Engineer: The target is a TfoX N-terminal domain-containing protein from Actinomycetes: MAYDEVLADRAWERLEADGVTAKKMFGAIIFLFQGNTLACIYEEGLMVRVGPEGMDEALAKTGARPYVFRGKEQKSWVVIDEETLDDDVLDFWLRFAMEITAGLPPK

The starting design is a 66-residue minibinder: RLDELLDIFKNAESVEELEDDIYDFVQSNDFSKIADEVEEIVLENAGDDLDRVMSVLRHIFVNYNA

This is the structural model for those sequences.
């Protein structure tokens, strides 16, 4: 049960100035904005919130696949393969997720 | 409450039963307030089932509907 700690540091560096908090729980590092999860890094890669309306655009990108839980594709989340996450790709996904998450009511 | 979670680990007869019972337990509680305590108990009690239980808890925590 391990996640890429270097990727986690790269993601945190891009998010910390924006009021994001990080929690290390459940085999992952989970990034939250105003109490809403925007992204998490776990053994499968980078999971990001794209919202139900963002799914088609997100899945068109190389390295993106639906987040699957108990055999069901989740309609607001995608998982990004770690090997595709150069700096530009990582910037894109974190900005995408942040924009979606910032539109949610604070918790 | 936490005694209930310990009982779930003691009584489950399969990993599928364990996952279902933990899912139901966290739904009947305010998971955001007890998440640290739940993780501690799971780490101490899940044994070989740890990865699967953590996947369930992670799923619930990242979704607003937990």
């Amino acid at each position: 049960m391990a996640y890429d700690e270097v990727l986690a540091d790269r993601a945190w560096e891009r998010l910390e100035a924006d009021g994001v908090t990080a929690k290390k729980m459940f085999g992952a590092i989970i990034f939250l904005f105003q109490g809403n999860t925007l992204a998490c890094i776990y053994e499968e890669g980078l999971m990001v919130r794209v919202g139900p309306e963002g799914m088609d655009e997100a899945l068109a990108k190389t390295g993106a696949r639906p987040y699957v839980f108990r055999g069901k594709e989740q309609k607001s989340w995608v998982v990004i393969d770690e090997e595709t996450l150069d700096d530009d790709v990582l910037d894109f996904w974190l900005r995408f997720a942040m924009e979606i998450t910032a539109g949610l009511p604070p918790k | 409450r936490l005694d209930e979670l310990l009982d779930i680990f003691k009584n489950a007869e399969s990993v599928e039963e364990l996952e279902d019972d933990i899912y139901d337990f966290v739904q009947s509680n305010d998971f955001s307030k007890i998440a640290d305590e739940v993780e501690e108990i799971v780490l101490e009690n899940a044994g070989d089932d740890l990865d699967r239980v953590m996947s369930v808890l992670r799923h619930i925590f990242v979704n607003y509907n937990a």

How does it sit?

Analyst: The structures are computer models, and every binding outcome is predicted from them, not measured. Binder helices 3 and 4 surround target F26 with F31, E39, M54, L57, R58 and F61. Helix 4 also reaches target I30, T37, Y67 and F69, while E19 and D20 in helix 2 form salt bridges with target R70. Each candidate is compared with the parent, the best design so far.

Engineer: In helix 4, V56 touches target F69 and L57 touches target F26. Does V56Y+L57F show enhanced affinity over the parent?

Analyst: No, predicted affinity is diminished. Both rings keep those partners, but binder D20 loses its salt bridge to target R70. The added bulk may shift the binder.

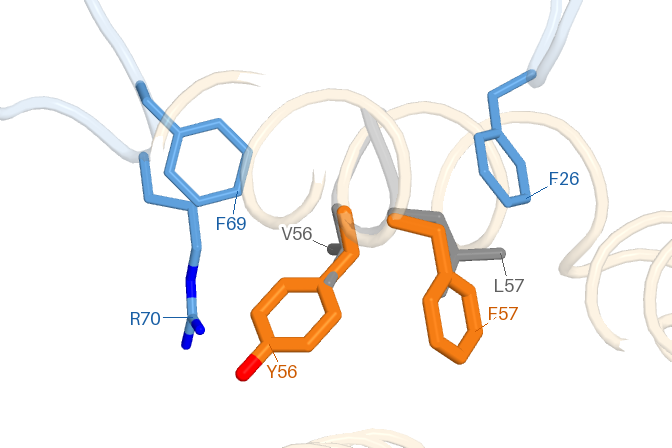
V56Y+L57F near target F26, F69 and R70, with old side chains gray, new ones orange and target residues blue. Only one of the repeated predictions is pictured each time, with dashes for its possible hydrogen bonds; the text counts only contacts that most of the models share.

Engineer: F31 in helix 3 rests against target F26, and the binder's terminal A66 has no steady contact. How does F31L+A66S look for binding?

Analyst: Promising: predicted binding improves, and this becomes the parent. L31 still meets target F26, and S66 grazes target R49 and K107. Leucine may fit better, or serine may suit those charged neighbors; their effects cannot be separated.

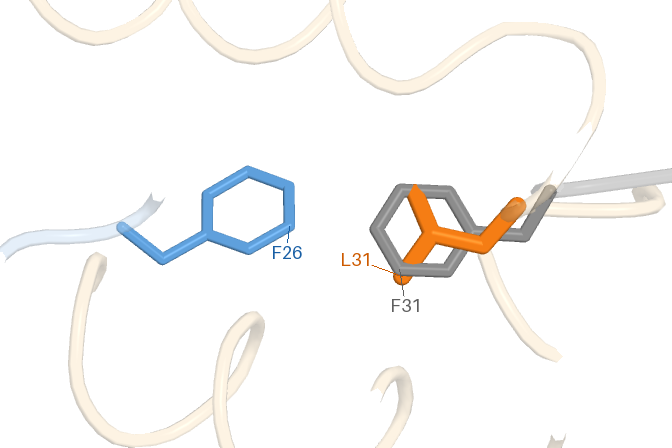
F31L beside target F26.

Engineer: A35 in helix 3 contacts target M25 and F26; M54 in helix 4 contacts target M1 and F26. What is the expected outcome of A35S+M54F?

Analyst: Probably diminished binding. S35 keeps the same partners, while F54 exchanges target M1 for G27. A polar hydroxyl may be unwelcome against the target's nonpolar M25 and F26.

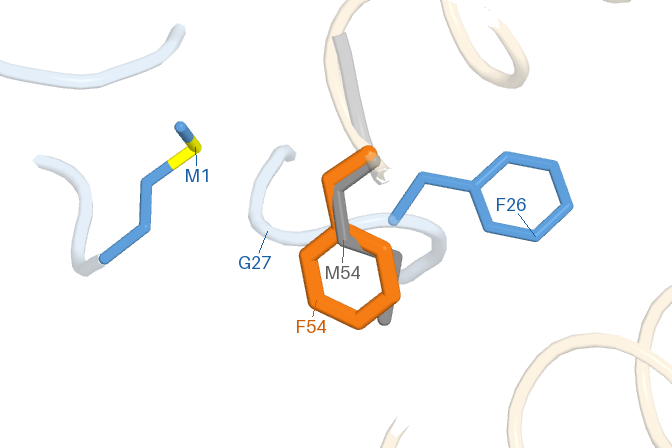
M54F with target M1, F26 and G27.

Engineer: In helix 4, V62 touches target I30, T37 and W77, and N63 hydrogen-bonds to that tryptophan. Is V62I+N63M beneficial, detrimental or neutral?

Analyst: Neutral in the prediction, so the parent stays. I62 adds target C40 and M47 and a backbone hydrogen bond to T37. M63 gives up the hydrogen bond and lies against target Y67 and W77. The extra contacts bring no clear net gain.

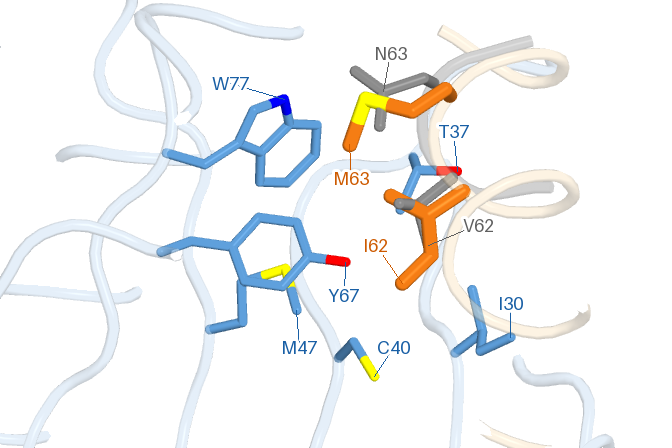
V62I+N63M among target I30, T37, C40, M47, Y67 and W77.

Engineer: L57F+N63Y changes the leucine against target F26 and the asparagine bonded to target W77. Is affinity enhanced?

Analyst: No, it is predicted to be greatly diminished. F57 stays against target F26, and Y63 touches target W77 without the hydrogen bond. Both candidates containing L57F fare worse, hinting at crowding, though neither isolates it.

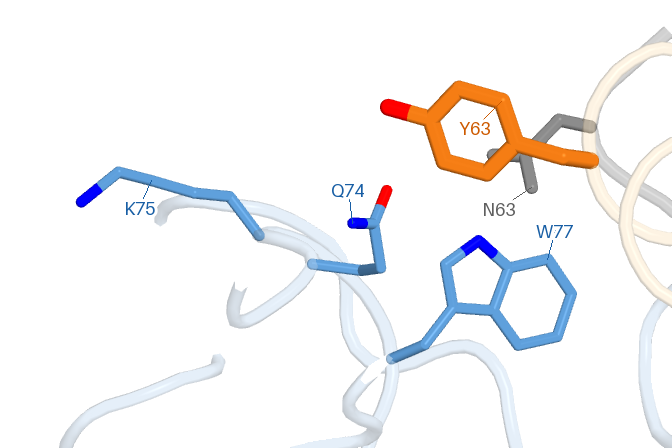
N63Y near target Q74, K75 and W77.

Engineer: Binder N63 bonds to target W77, and its helix 4 neighbor Y64 only brushes target K107. How does N63M+Y64D look?

Analyst: Promising: modelled binding improves, making this the parent. M63 lies against target Y67 and W77, and D64 makes a backbone hydrogen bond to target K107. Flexible methionine plausibly suits the aromatic patch, and an acid may suit the nearby lysine.

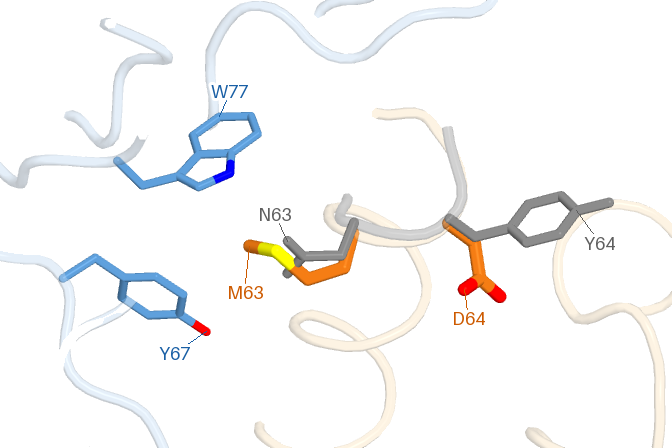
N63M+Y64D with target Y67 and W77.

Engineer: S28 in helix 2 has no steady contact, while in helix 4 M54 touches target F26 and S55 skims target F69. What is expected of S28A+M54F+S55A?

Analyst: Probably much diminished binding. F54 adds target G27 and the alanines add nothing, while binder L31 and A35 lose target F26 and binder D51 loses target M1. Helix 3 may sit less snugly in this combination.

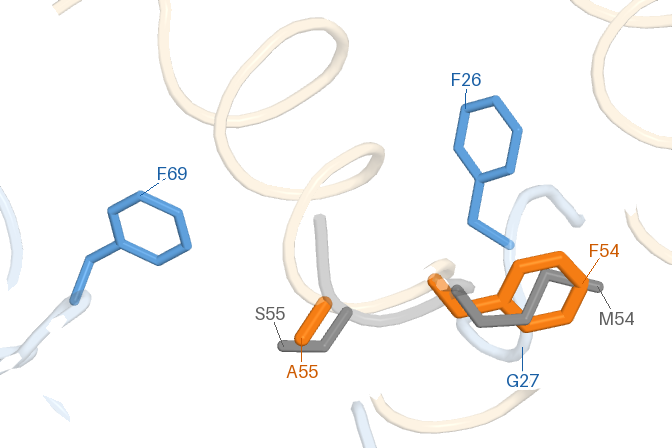
M54F+S55A near target F26, G27 and F69.

Engineer: In helix 4, L50 currently lacks a steady partner, V56 meets target F69, and V62 nestles among target I30, T37, C40 and W77. Which label fits L50F+V56I+V62M: beneficial, detrimental or neutral?

Analyst: Detrimental, by prediction. F50 finds no partner and I56 keeps target F69. M62 trades target I30 for M47, and binder M63 loses target Y67. The longer chain at 62 may disturb its neighbor.

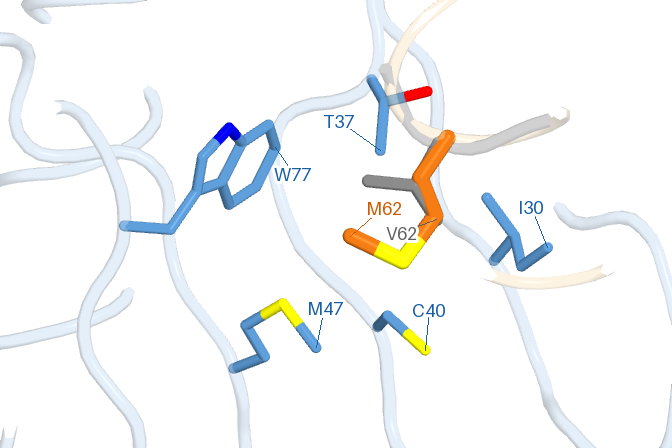
V62M among target I30, T37, C40, M47 and W77.

Engineer: D51 in helix 4 touches target M1, with binder V56 and V62 placed as before. Does D51N+V56W+V62A enhance affinity?

Analyst: No, computed affinity falls sharply. N51 hardly reaches target M1, W56 stays on target F69, and binder D20 loses its bridge to target R70. A62 keeps the backbone hydrogen bond to target T37 but none of valine's packing, probably leaving a cavity.

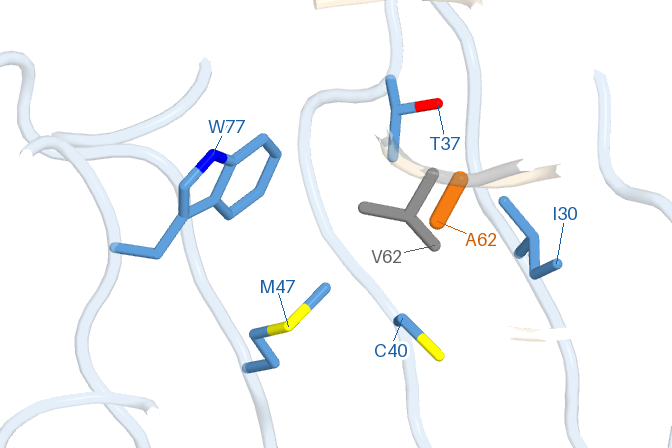
V62A with target I30, T37, C40, M47 and W77.

Engineer: Binder E19 now just grazes target R70. In helix 3, L31 contacts target F26 and D36 skims target M25. How does E19D+L31A+D36S look?

Analyst: Very poor; predicted binding deteriorates greatly. D19 makes a backbone hydrogen bond to target R70 and S36 remains marginal, but A31 no longer reaches the target. Uncovering part of target F26 is a likely cost.

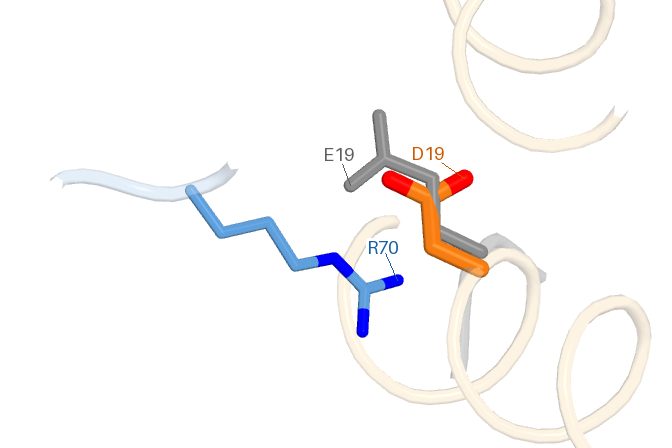
E19D beside target R70.

Engineer: Y23 in helix 2 lightly touches target F69 and R70, and binder L57 leans on target F26. What is the expected outcome of Y23F+L57M?

Analyst: Probably much weaker binding. Both new residues keep the same partners, so the contacts do not explain the drop.

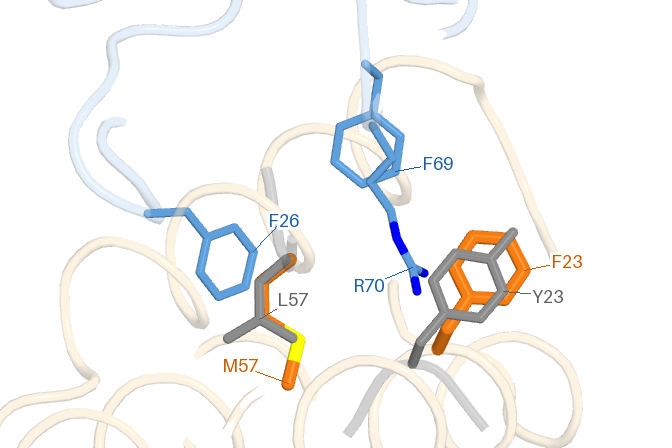
Y23F+L57M near target F26, F69 and R70.

Engineer: Binder D51, M54 and V56 touch target M1, F26 and F69, respectively. Is D51R+M54F+V56L beneficial, detrimental or neutral?

Analyst: Beneficial in the prediction, and it becomes the parent. R51 keeps target M1 and forms a salt bridge with target E43. F54 spans target M1, F26 and G27, and L56 keeps target F69. Binder L50 gains target M1, though V62 loses its backbone bond to target T37. Since M54F also appears in losing candidates, the charge reversal is an appealing explanation, but it is not isolated.

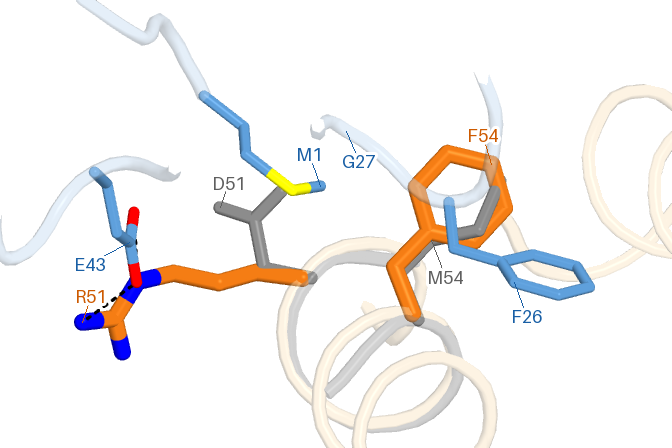
M54F+D51R with target M1, F26, G27 and E43.

Engineer: Binder R51 holds that salt bridge, while N65 in helix 4 touches target L32 and bonds backbone to backbone with target T37. Does R51E+N65Y enhance affinity?

Analyst: No, predicted affinity is diminished. E51 keeps target M1 but loses the bridge, and Y65 exchanges both contacts for a backbone hydrogen bond to target K107. Either loss could be responsible.

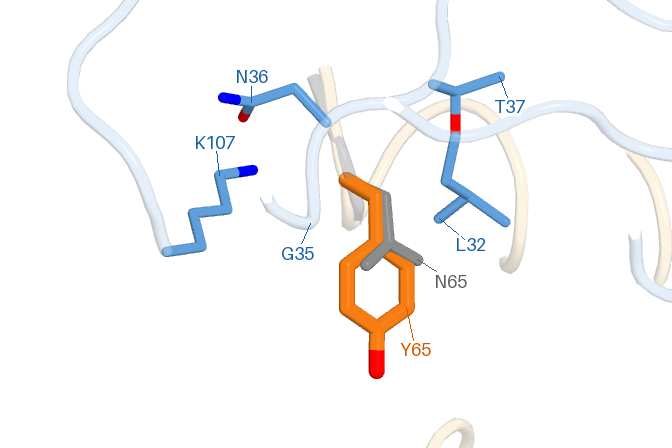
N65Y near target L32, G35, N36, T37 and K107.

Engineer: Binder A35 lies against target M25 and F26, and V62 against target I30, T37, C40 and W77. How does A35S+V62I look?

Analyst: Poor; modelled binding deteriorates. S35 retains its partners, while I62 swaps target I30 for M47. Binder F61 loses target F26, and S66 loses its backbone bond to target K107, suggesting that the end of helix 4 shifts.

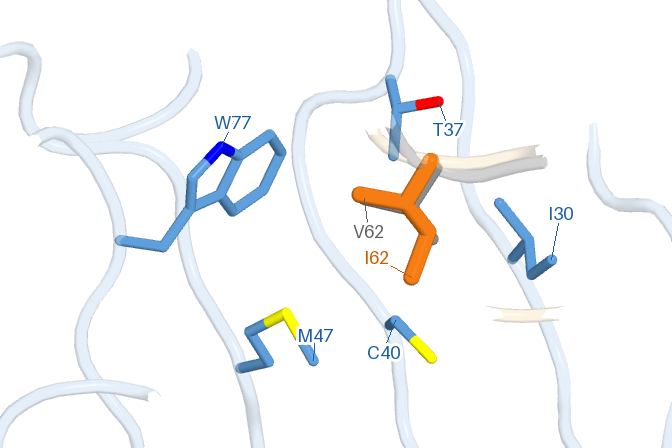
V62I among target I30, T37, C40, M47 and W77.

Engineer: A35S+S55A+V62I combines that pair with a replacement at binder S55, which skims target F69. What is expected?

Analyst: Probably diminished binding against the parent. A55 remains a glancing contact, I62 makes the same swap, and binder F61 and S66 suffer the same losses. Alanine at 55 does not rescue the pair.

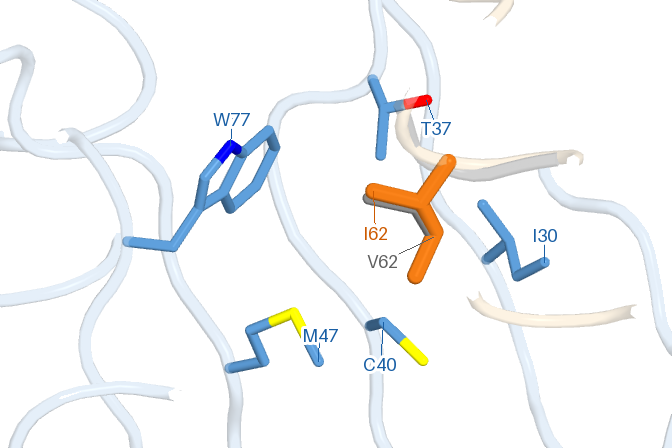
V62I with target I30, T37, C40, M47 and W77.

Engineer: In this parent, E19 forms a salt bridge with target R70, and F54 covers target M1, F26 and G27. Choose a label for E19R+F54I: beneficial, detrimental or neutral.

Analyst: Detrimental, as computed. R19 touches target R70, putting like charges together. I54 loses target G27, and binder L50 loses target M1. Repulsion and reduced coverage may both contribute.

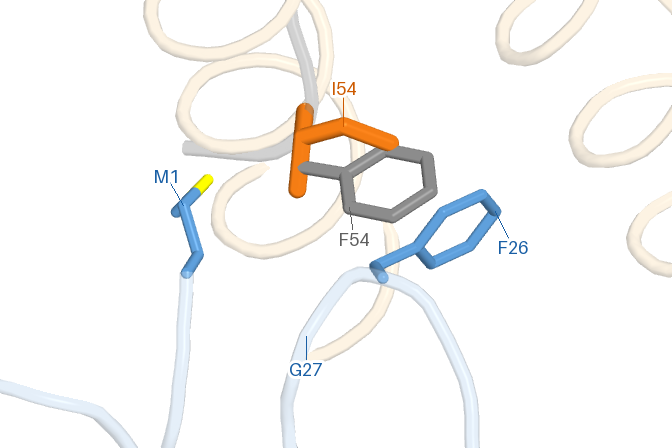
F54I beside target M1, F26 and G27.

Engineer: E19D+A35W changes the glutamate paired with target R70 and the alanine against target M25 and F26. Is affinity enhanced?

Analyst: No, it is predicted to fall greatly. D19 keeps the bridge and W35 keeps both partners, but binder L31 and F61 lose target F26. The large indole probably pries apart the residues around that ring.

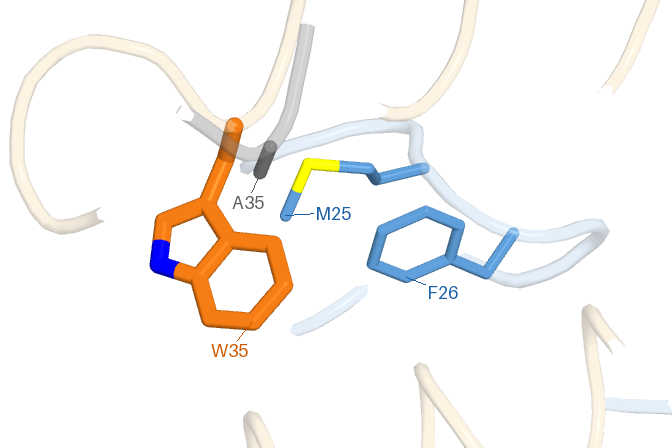
A35W with target M25 and F26.

Engineer: Binder R58 hydrogen-bonds to the backbone of target F26 and touches target A28, C40 and Y42. V62 occupies its pocket by target I30, and S66 has a backbone bond to target K107. How does R58K+V62I+S66A look?

Analyst: Very poor; predicted binding deteriorates sharply. K58 keeps the packing but loses the hydrogen bond, I62 again trades target I30 for M47, and A66 keeps its bond. Lysine preserves the charge, so arginine's reach and bonding geometry may matter here.

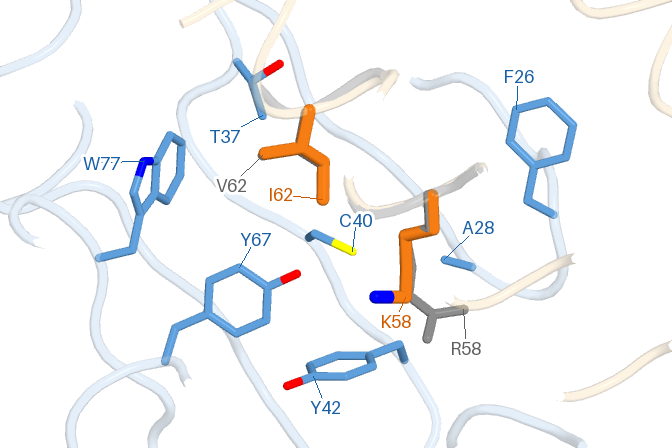
R58K+V62I near target F26, A28, T37, C40, Y42, Y67 and W77.

Engineer: E39 in helix 3 touches target M25 and F26 and bonds to the latter's backbone. Binder L50 meets target M1, and S66 bonds to target K107. What is expected of E39D+L50F+S66D?

Analyst: Probably diminished binding. D39 keeps its contacts, F50 loses target M1, and D66 switches to a salt bridge with target R49 and a hydrogen bond to target W77. Binder R58, H59 and N65 lose packing against target A28, Y67 and L32, respectively, which may outweigh the new bonds.

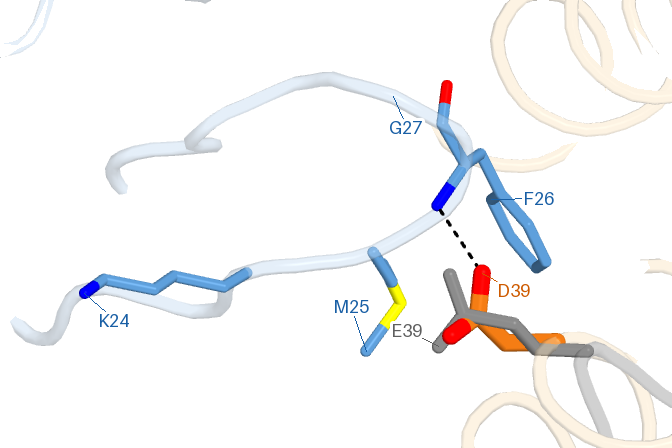
E39D beside target K24, M25, F26 and G27.

Engineer: Which design is best overall?

Analyst: The one carrying F31L+D51R+M54F+V56L+N63M+Y64D+A66S. It is predicted to bind far better than the start, with a confidently modelled interface: RLDELLDIFKNAESVEELEDDIYDFVQSNDLSKIADEVEEIVLENAGDDLRRVFSLLRHIFVMDNS

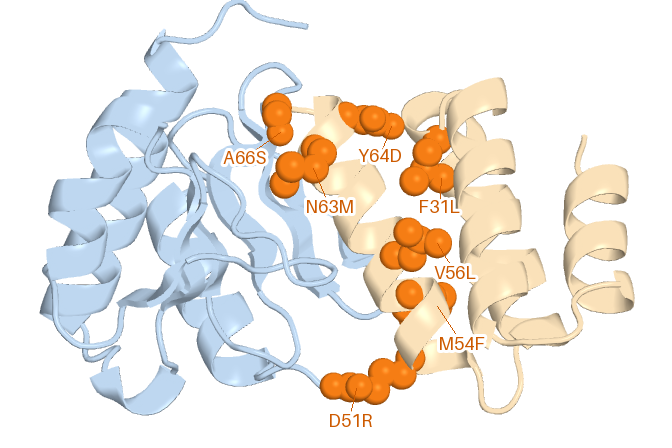
The final complex, with the target pale blue, the binder pale orange and side chains that differ from the start as orange spheres.

Engineer: What does this target want from a binder?

Analyst: The predictions favor a close nonpolar enclosure of target F26, built from binder L31, a small A35, F54, L57 and F61, with E39 and R58 hydrogen-bonding to that target residue's backbone. Along helix 4, they favor L56 and H59 against target F69, valine at 62 by target I30, methionine at 63 against target Y67 and W77, and N65 pairing backbones with target T37. At the edges, they favor an acid at 19 facing target R70, arginine at 51 facing target E43, and polar D64 and S66 near target K107.

They disfavor candidates that shrink binder 31 or 62 to alanine, put serine or tryptophan at 35, replace L57 or R58, or reverse the charges at those salt bridges. Enlarging 62 brings no predicted gain in any combination tried. Every candidate carries several replacements, so these preferences at single positions remain inferences.